Student: The target is a bacterial YlxP-like protein: MKNNTCIIGSLVFEIEIPDAFSLKEKRRVLNSLKTKIKNKFNVSISEIGEKDIWNRSVLAVVTVSDSRNFVDEILQKVVNFFENFAYINILSIREEIL

The starting nanobody is: QVQLVESGGGSVQAGGSLRLSCAASGSVSSIKAMGWFRQAPGKEREGVAALTSSGVTTYYADSVKGRFTVSLDNAKNTVYLQMNSLKPEDTALYYCAANKRWLGLPPRPEDMDYWGQGTQVTVSA

Co-folded model of the target and the binder:
Amino acid sequence: MKNNTCIIGSLVFEIEIPDAFSLKEKRRVLNSLKTKIKNKFNVSISEIGEKDIWNRSVLAVVTVSDSRNFVDEILQKVVNFFENFAYINILSIREEIL
Amino acid sequence: QVQLVESGGGSVQAGGSLRLSCAASGSVSSIKAMGWFRQAPGKEREGVAALTSSGVTTYYADSVKGRFTVSLDNAKNTVYLQMNSLKPEDTALYYCAANKRWLGLPPRPEDMDYWGQGTQVTVSA
């Protein structure tokens, strides 16, 4: 088994925030989501699109490990977290593993 | 080693309803998403509806939103497509499909690992 294996996993979520009617309300929801994700999982998360739209966002999540199974597990847990997070609806999910 | 078997196709007049079923067997725990595609004669296969294996996140093509509902029965490893208010343009061969990875929603045919044989739906004017 190679000791220098590097597996990079990513998710890109397109979401809507149906009860946000200002950028301030959107930021409150997104900051809560980002903070909880970073506290629970060893991942990086950032808004990468739809920043100027009150009720939409594109969020990217990235993790790295030497184990493909561990990356798969973390990405699954992140999807589950997004699916159960109040105030958002998921419009699309894109996964890549490198 | 997942097998997908569709049933429930048939003929109906416009405005009618049909319910398609897709039973999954084999290594079903490996499935991350399941969905429905359709192909009308002379057209490319298109995604119709899909859901994550949790059943929480769903996708619908714009042409079927409000008329079709996808759902999952985990106890039977079966996904359903309830098709209401059917139109002649819904006439197609309907396929169940599944994948083992998060390759995204909306579903794309090239990302699916498993396919059923298809069930014909015909909607007459």

How does it sit?

Tutor: Every structure and outcome here is predicted rather than measured, and numbering runs sequentially along each chain. The binder's CDR3 pairs with a target strand, backbone to backbone: Trp102 with Glu95, and Gly104 with Ile93. In CDR2, Thr52, Ser54 and Thr57 hydrogen-bond to the target's helical Glu83. Lys32, in CDR1, bonds to the target's Gln76.

Student: The binder's Leu105 grazes the target's Leu91 and Ser92. Is p.Leu105Ala a gain or a loss?

Tutor: A predicted loss. Alanine grazes the same pair, so the contacts don't explain it.

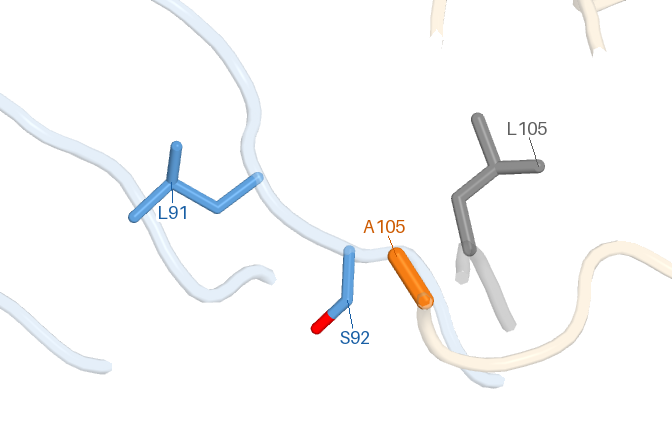
Change p.Leu105Ala beside target Leu91 and Ser92, with the old side chain gray, the new orange and the target blue. Here and below, any dashes link polar atoms that lie close in one sampled model; some don't hold up in repeat predictions, and the text doesn't count them.

Student: The binder's Val56 rests against the target's Glu83. What is expected of p.Val56Ser + p.Leu105Asn?

Tutor: Binding is likely much impaired, with no reliable pose. Both changes replace hydrophobic side chains with polar ones, and either could be responsible.

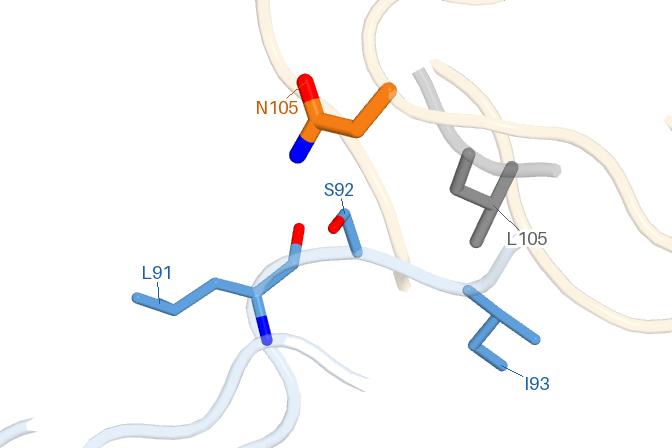
Change p.Leu105Asn near target Leu91, Ser92 and Ile93.

Student: The binder's Leu103 only brushes the target's Ile93. Does p.Leu103Ile + p.Leu105Phe help or harm?

Tutor: It helps predicted binding, giving the best design so far. Ile103 pairs backbones with Ile93, while Phe105 lies against the target's Ser92 and bonds to it through its backbone. Both new residues suit strands, which may steady the pairing, though the credit can't be divided here.

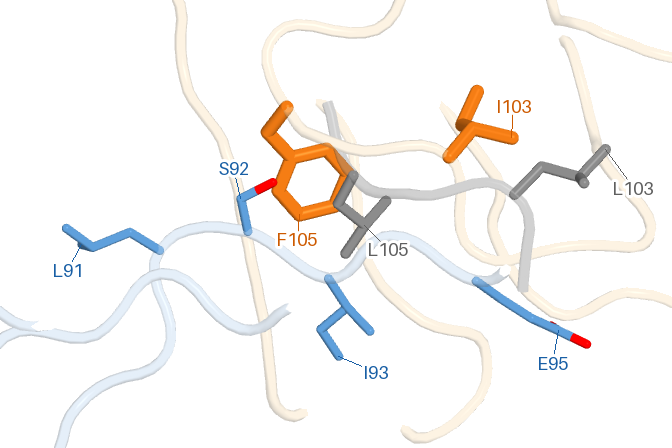
Changes p.Leu103Ile + p.Leu105Phe along target Leu91, Ser92, Ile93 and Glu95.

Student: The binder's Thr52 bonds to Glu83. Does p.Thr52Ala compromise binding?

Tutor: Yes, severely in the prediction, leaving the placement uncertain. Alanine lacks the hydroxyl that the target's carboxylate probably needs.

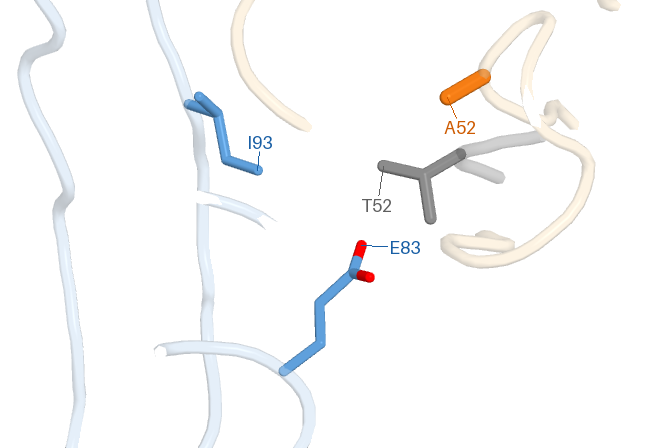
Change p.Thr52Ala near target Glu83 and Ile93.

Student: The binder's Ser54 also bonds to Glu83. Is the effect of p.Ser54Lys positive, negative or null?

Tutor: Strongly negative for modelled affinity, with no convincing complex. Lysine complements the charge but may be too long to replace a close hydroxyl bond.

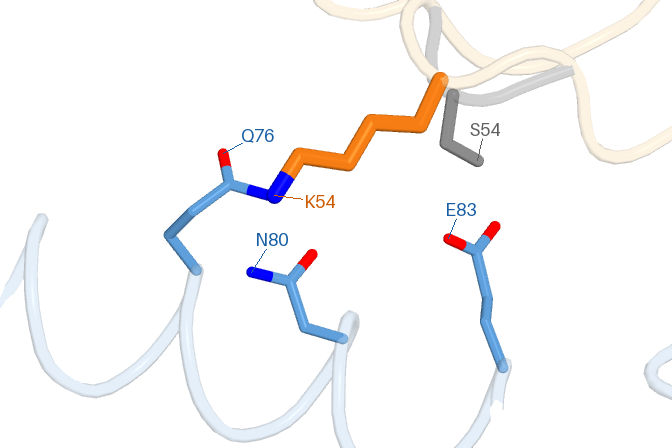
Change p.Ser54Lys near target Gln76, Asn80 and Glu83.

Student: The binder's Thr57 bonds to Glu83 and touches the target's Ile90, while Phe105 covers Ser92. Is p.Thr57Ser + p.Phe105His a gain or a loss?

Tutor: A large predicted loss, without a dependable pose. Serine keeps the hydroxyl but drops a methyl, and histidine is a more polar ring. Either might weaken packing.

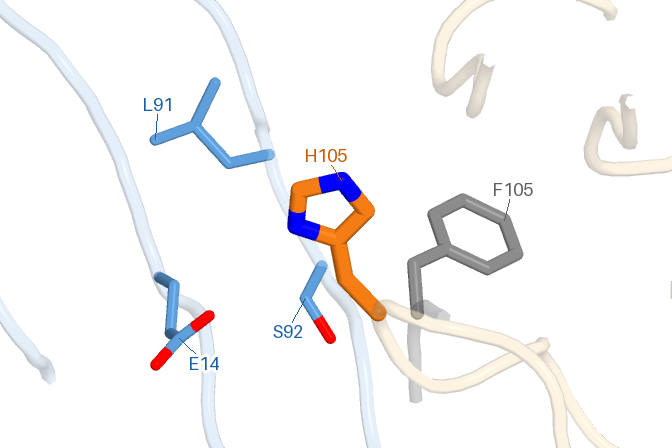
Change p.Phe105His near target Glu14, Leu91 and Ser92.

Student: The binder's Trp102 lies against the target's Leu11, Gln76, Val79, Ile93 and Glu95. What is expected of p.Trp102Phe?

Tutor: Likely improved binding, so this mutant becomes the best design so far. Phenylalanine gives up Leu11 but adds the target's Arg94 and another bond to Glu95. The binder's Lys32 gains a salt bridge to Asp72. The smaller ring may seat better between helix and strand.

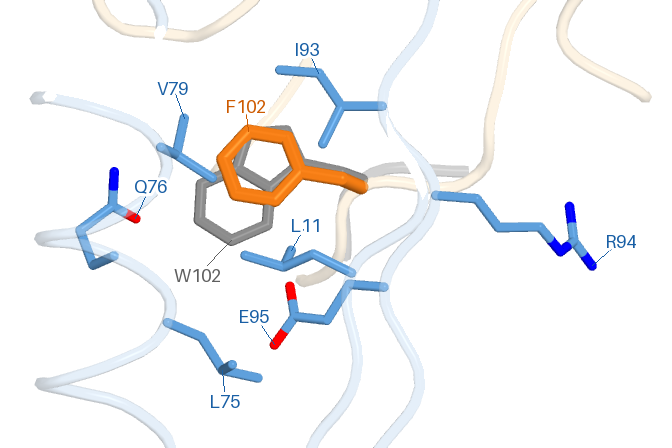
Change p.Trp102Phe among target Leu11, Gln76, Val79, Ile93, Arg94 and Glu95.

Student: Phe102 occupies that patch, and Gly104 pairs with Ile93. Does p.Phe102Arg + p.Gly104Asn help or harm?

Tutor: Neither, really, by prediction, so it isn't kept. Arg102 only skims the target's Glu95, Glu96 and Ile97, and the Lys32 bridge to Asp72 goes. However, the binder's Ile103 now packs against Val79 and Ile93, while Asn104 touches Arg94 and bonds to Glu95's backbone. The rearranged loop seems to compensate.

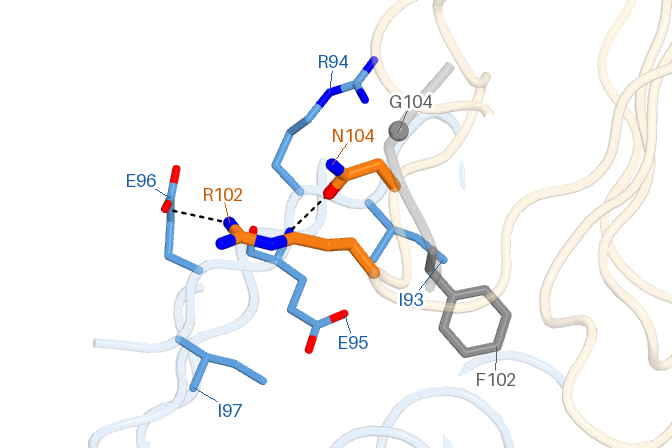
Changes p.Phe102Arg + p.Gly104Asn along target Ile93 through Ile97.

Student: Does p.Gly104Ala, at that same partner of Ile93, compromise binding?

Tutor: Yes, according to the prediction. Ala104 merely brushes Leu91 and Ser92, while the binder's Ile103 pairs with Ile93 and Phe105 with Leu91. Lys32 loses Asp72, and Thr57 loses Ile90. A side chain here may shift the loop, this time without enough compensation.

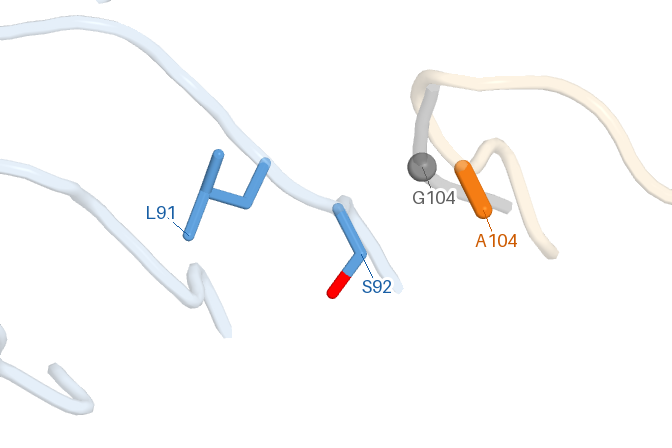
Change p.Gly104Ala beside target Leu91 and Ser92.

Student: The binder's Lys32 forms salt bridges with Asp72 and Glu95. Is p.Lys32Tyr positive, negative or null?

Tutor: Strongly negative for predicted affinity, and no clear pose emerges. A bulky, neutral ring probably suits those target acids poorly.

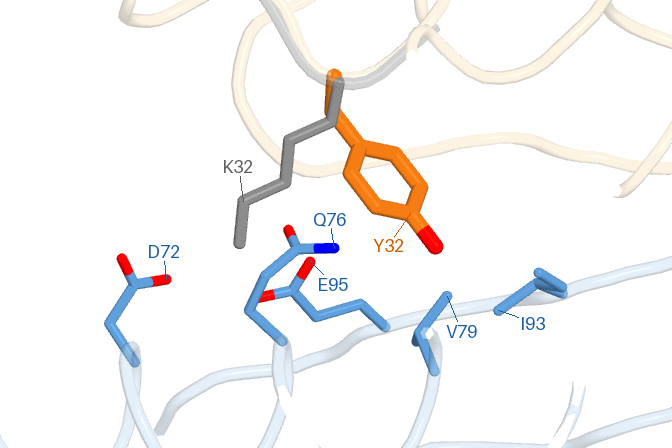
Change p.Lys32Tyr near target Asp72, Gln76 and Glu95.

Student: Ser54 holds Glu83, and Phe105 holds Ser92. Is p.Ser54Asn + p.Phe105Ile a gain or a loss?

Tutor: A large computed loss, with the docking unresolved. Asparagine may be too long, as lysine seemed to be, but losing the ring could also matter.

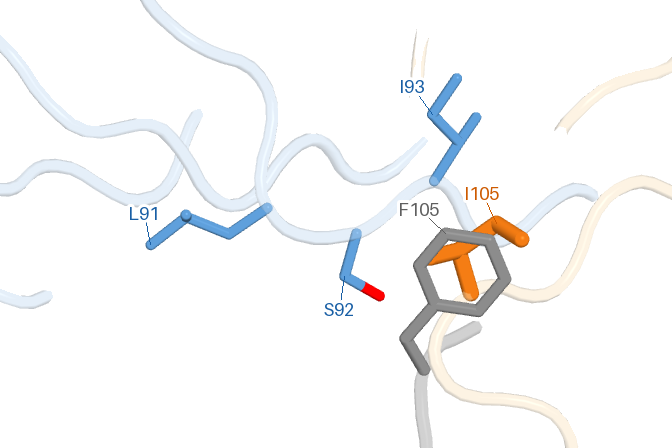
Change p.Phe105Ile near target Leu91, Ser92 and Ile93.

Student: What is expected of p.Phe102Ser + p.Phe105Leu, replacing the rings on Val79 and Ser92?

Tutor: Binding is likely far weaker, with no trustworthy placement. Serine is presumably too small to cover the hydrophobic patch, though this mutant alone can't separate the changes.

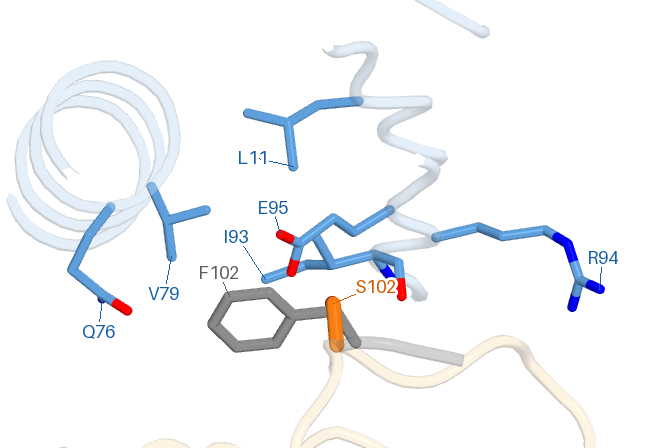
Change p.Phe102Ser near target Gln76, Val79, Ile93 and Glu95.

Student: Thr57 touches both Glu83 and Ile90. Does p.Thr57Tyr help or harm?

Tutor: It greatly harms predicted binding, and the pose becomes doubtful. Tyrosine's hydroxyl sits much farther out, probably too far to stand in for threonine's.

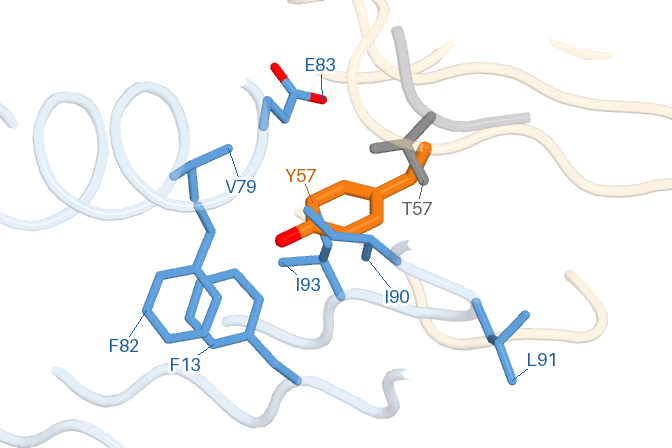
Change p.Thr57Tyr near target Phe82, Glu83 and Ile90.

Student: Does p.Phe105Leu alone, at the Ser92 contact, compromise binding?

Tutor: Yes, it is predicted to. Leu105 pairs backbones with Ile93 instead, the binder's Ile103 moves onto Val79, and Phe102 loses Gln76. The ring may help hold the loop in register. The milder loss also suggests that Ser102 contributed to the double mutant's large one.

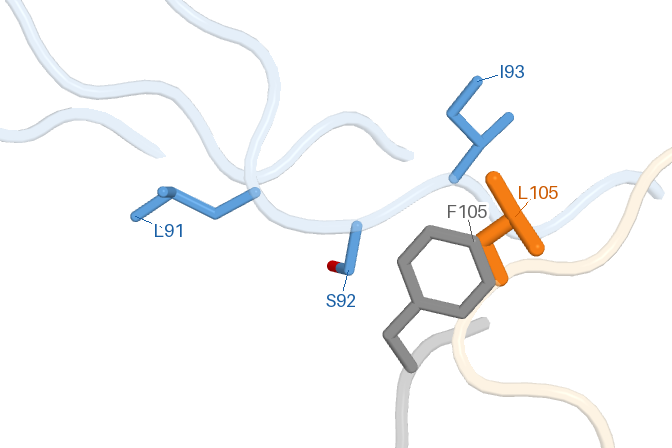
Change p.Phe105Leu beside target Leu91, Ser92 and Ile93.

Student: Phe102 spans the target's Val79, Ile93 and Glu95. Is p.Phe102Glu positive, negative or null?

Tutor: Strongly negative in the model, with no credible pose. It would probably put an acid on hydrophobic surface, next to the like-charged Glu95.

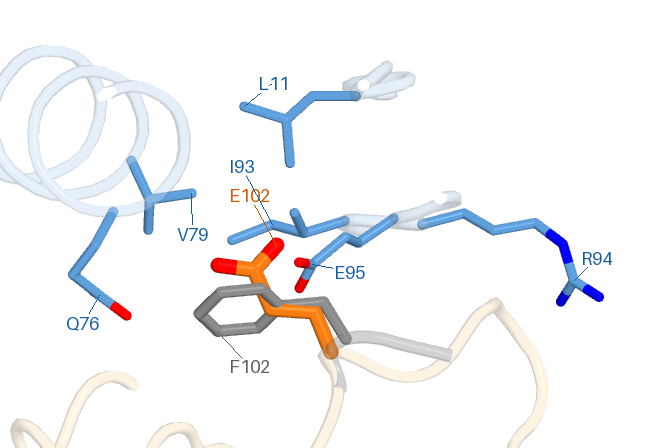
Change p.Phe102Glu near target Gln76, Val79, Ile93 and Glu95.

Student: The binder's Asn99 and Met112, in CDR3, make no lasting target contact. Is p.Asn99Ser + p.Met112Leu a gain or a loss?

Tutor: A predicted gain, and both changes are kept. Neither new residue makes lasting contact, but the binder's Arg101 gains a salt bridge to the target's Asp72, and its Asp111 gains one to Arg94. The pair may reshape the loop from behind.

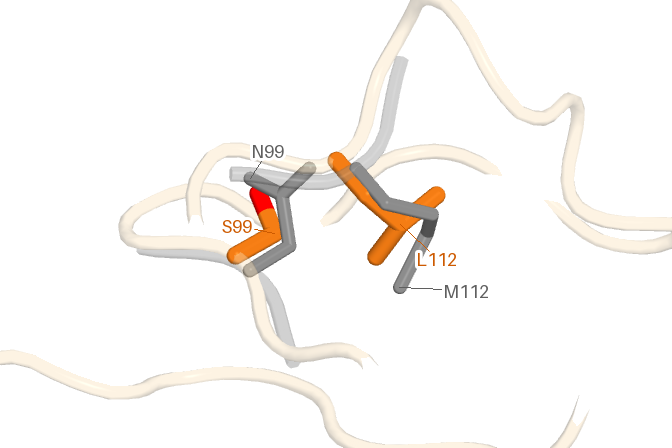
Changes p.Asn99Ser + p.Met112Leu, with no target residue close enough to draw.

Student: Which design is best overall?

Tutor: That one, carrying p.Asn99Ser + p.Trp102Phe + p.Leu103Ile + p.Leu105Phe + p.Met112Leu. It has a confidently modelled interface and is predicted to bind far better than the start.

Its sequence is: QVQLVESGGGSVQAGGSLRLSCAASGSVSSIKAMGWFRQAPGKEREGVAALTSSGVTTYYADSVKGRFTVSLDNAKNTVYLQMNSLKPEDTALYYCAASKRFIGFPPRPEDLDYWGQGTQVTVSA

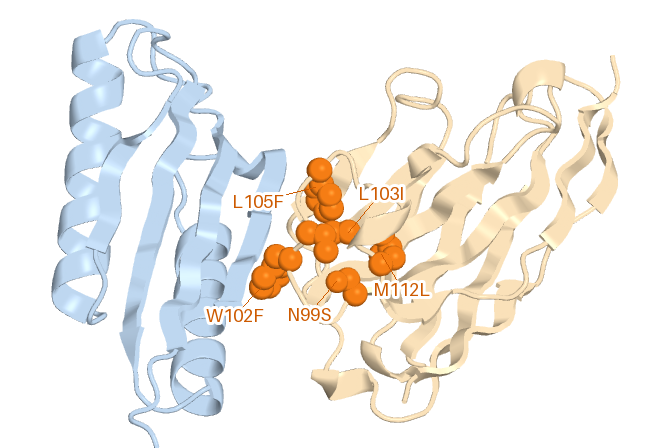
The final complex, with the target pale blue, the binder pale orange and the changed side chains as orange spheres.

Student: What does this target want from a binder?

Tutor: The predictions favor a CDR3 paired along the target strand from Ser92 to Glu95. On the binder, that means phenylalanine at 102 over Val79 and Ile93, glycine at 104, and phenylalanine at 105 on Ser92. Ile103 and the supporting Ser99 and Leu112 belong to the favored loop, though none is tested alone.

They also favor short hydroxyl side chains at 52, 54 and 57 around the target's Glu83, along with complementary charges: Lys32 and Arg101 toward the target's Asp72 and Glu95, and Asp111 toward its Arg94. They argue against removing those hydroxyls or putting long side chains in their place, neutralizing Lys32, placing an acid at 102, alanine at 104, or giving up the ring at 105.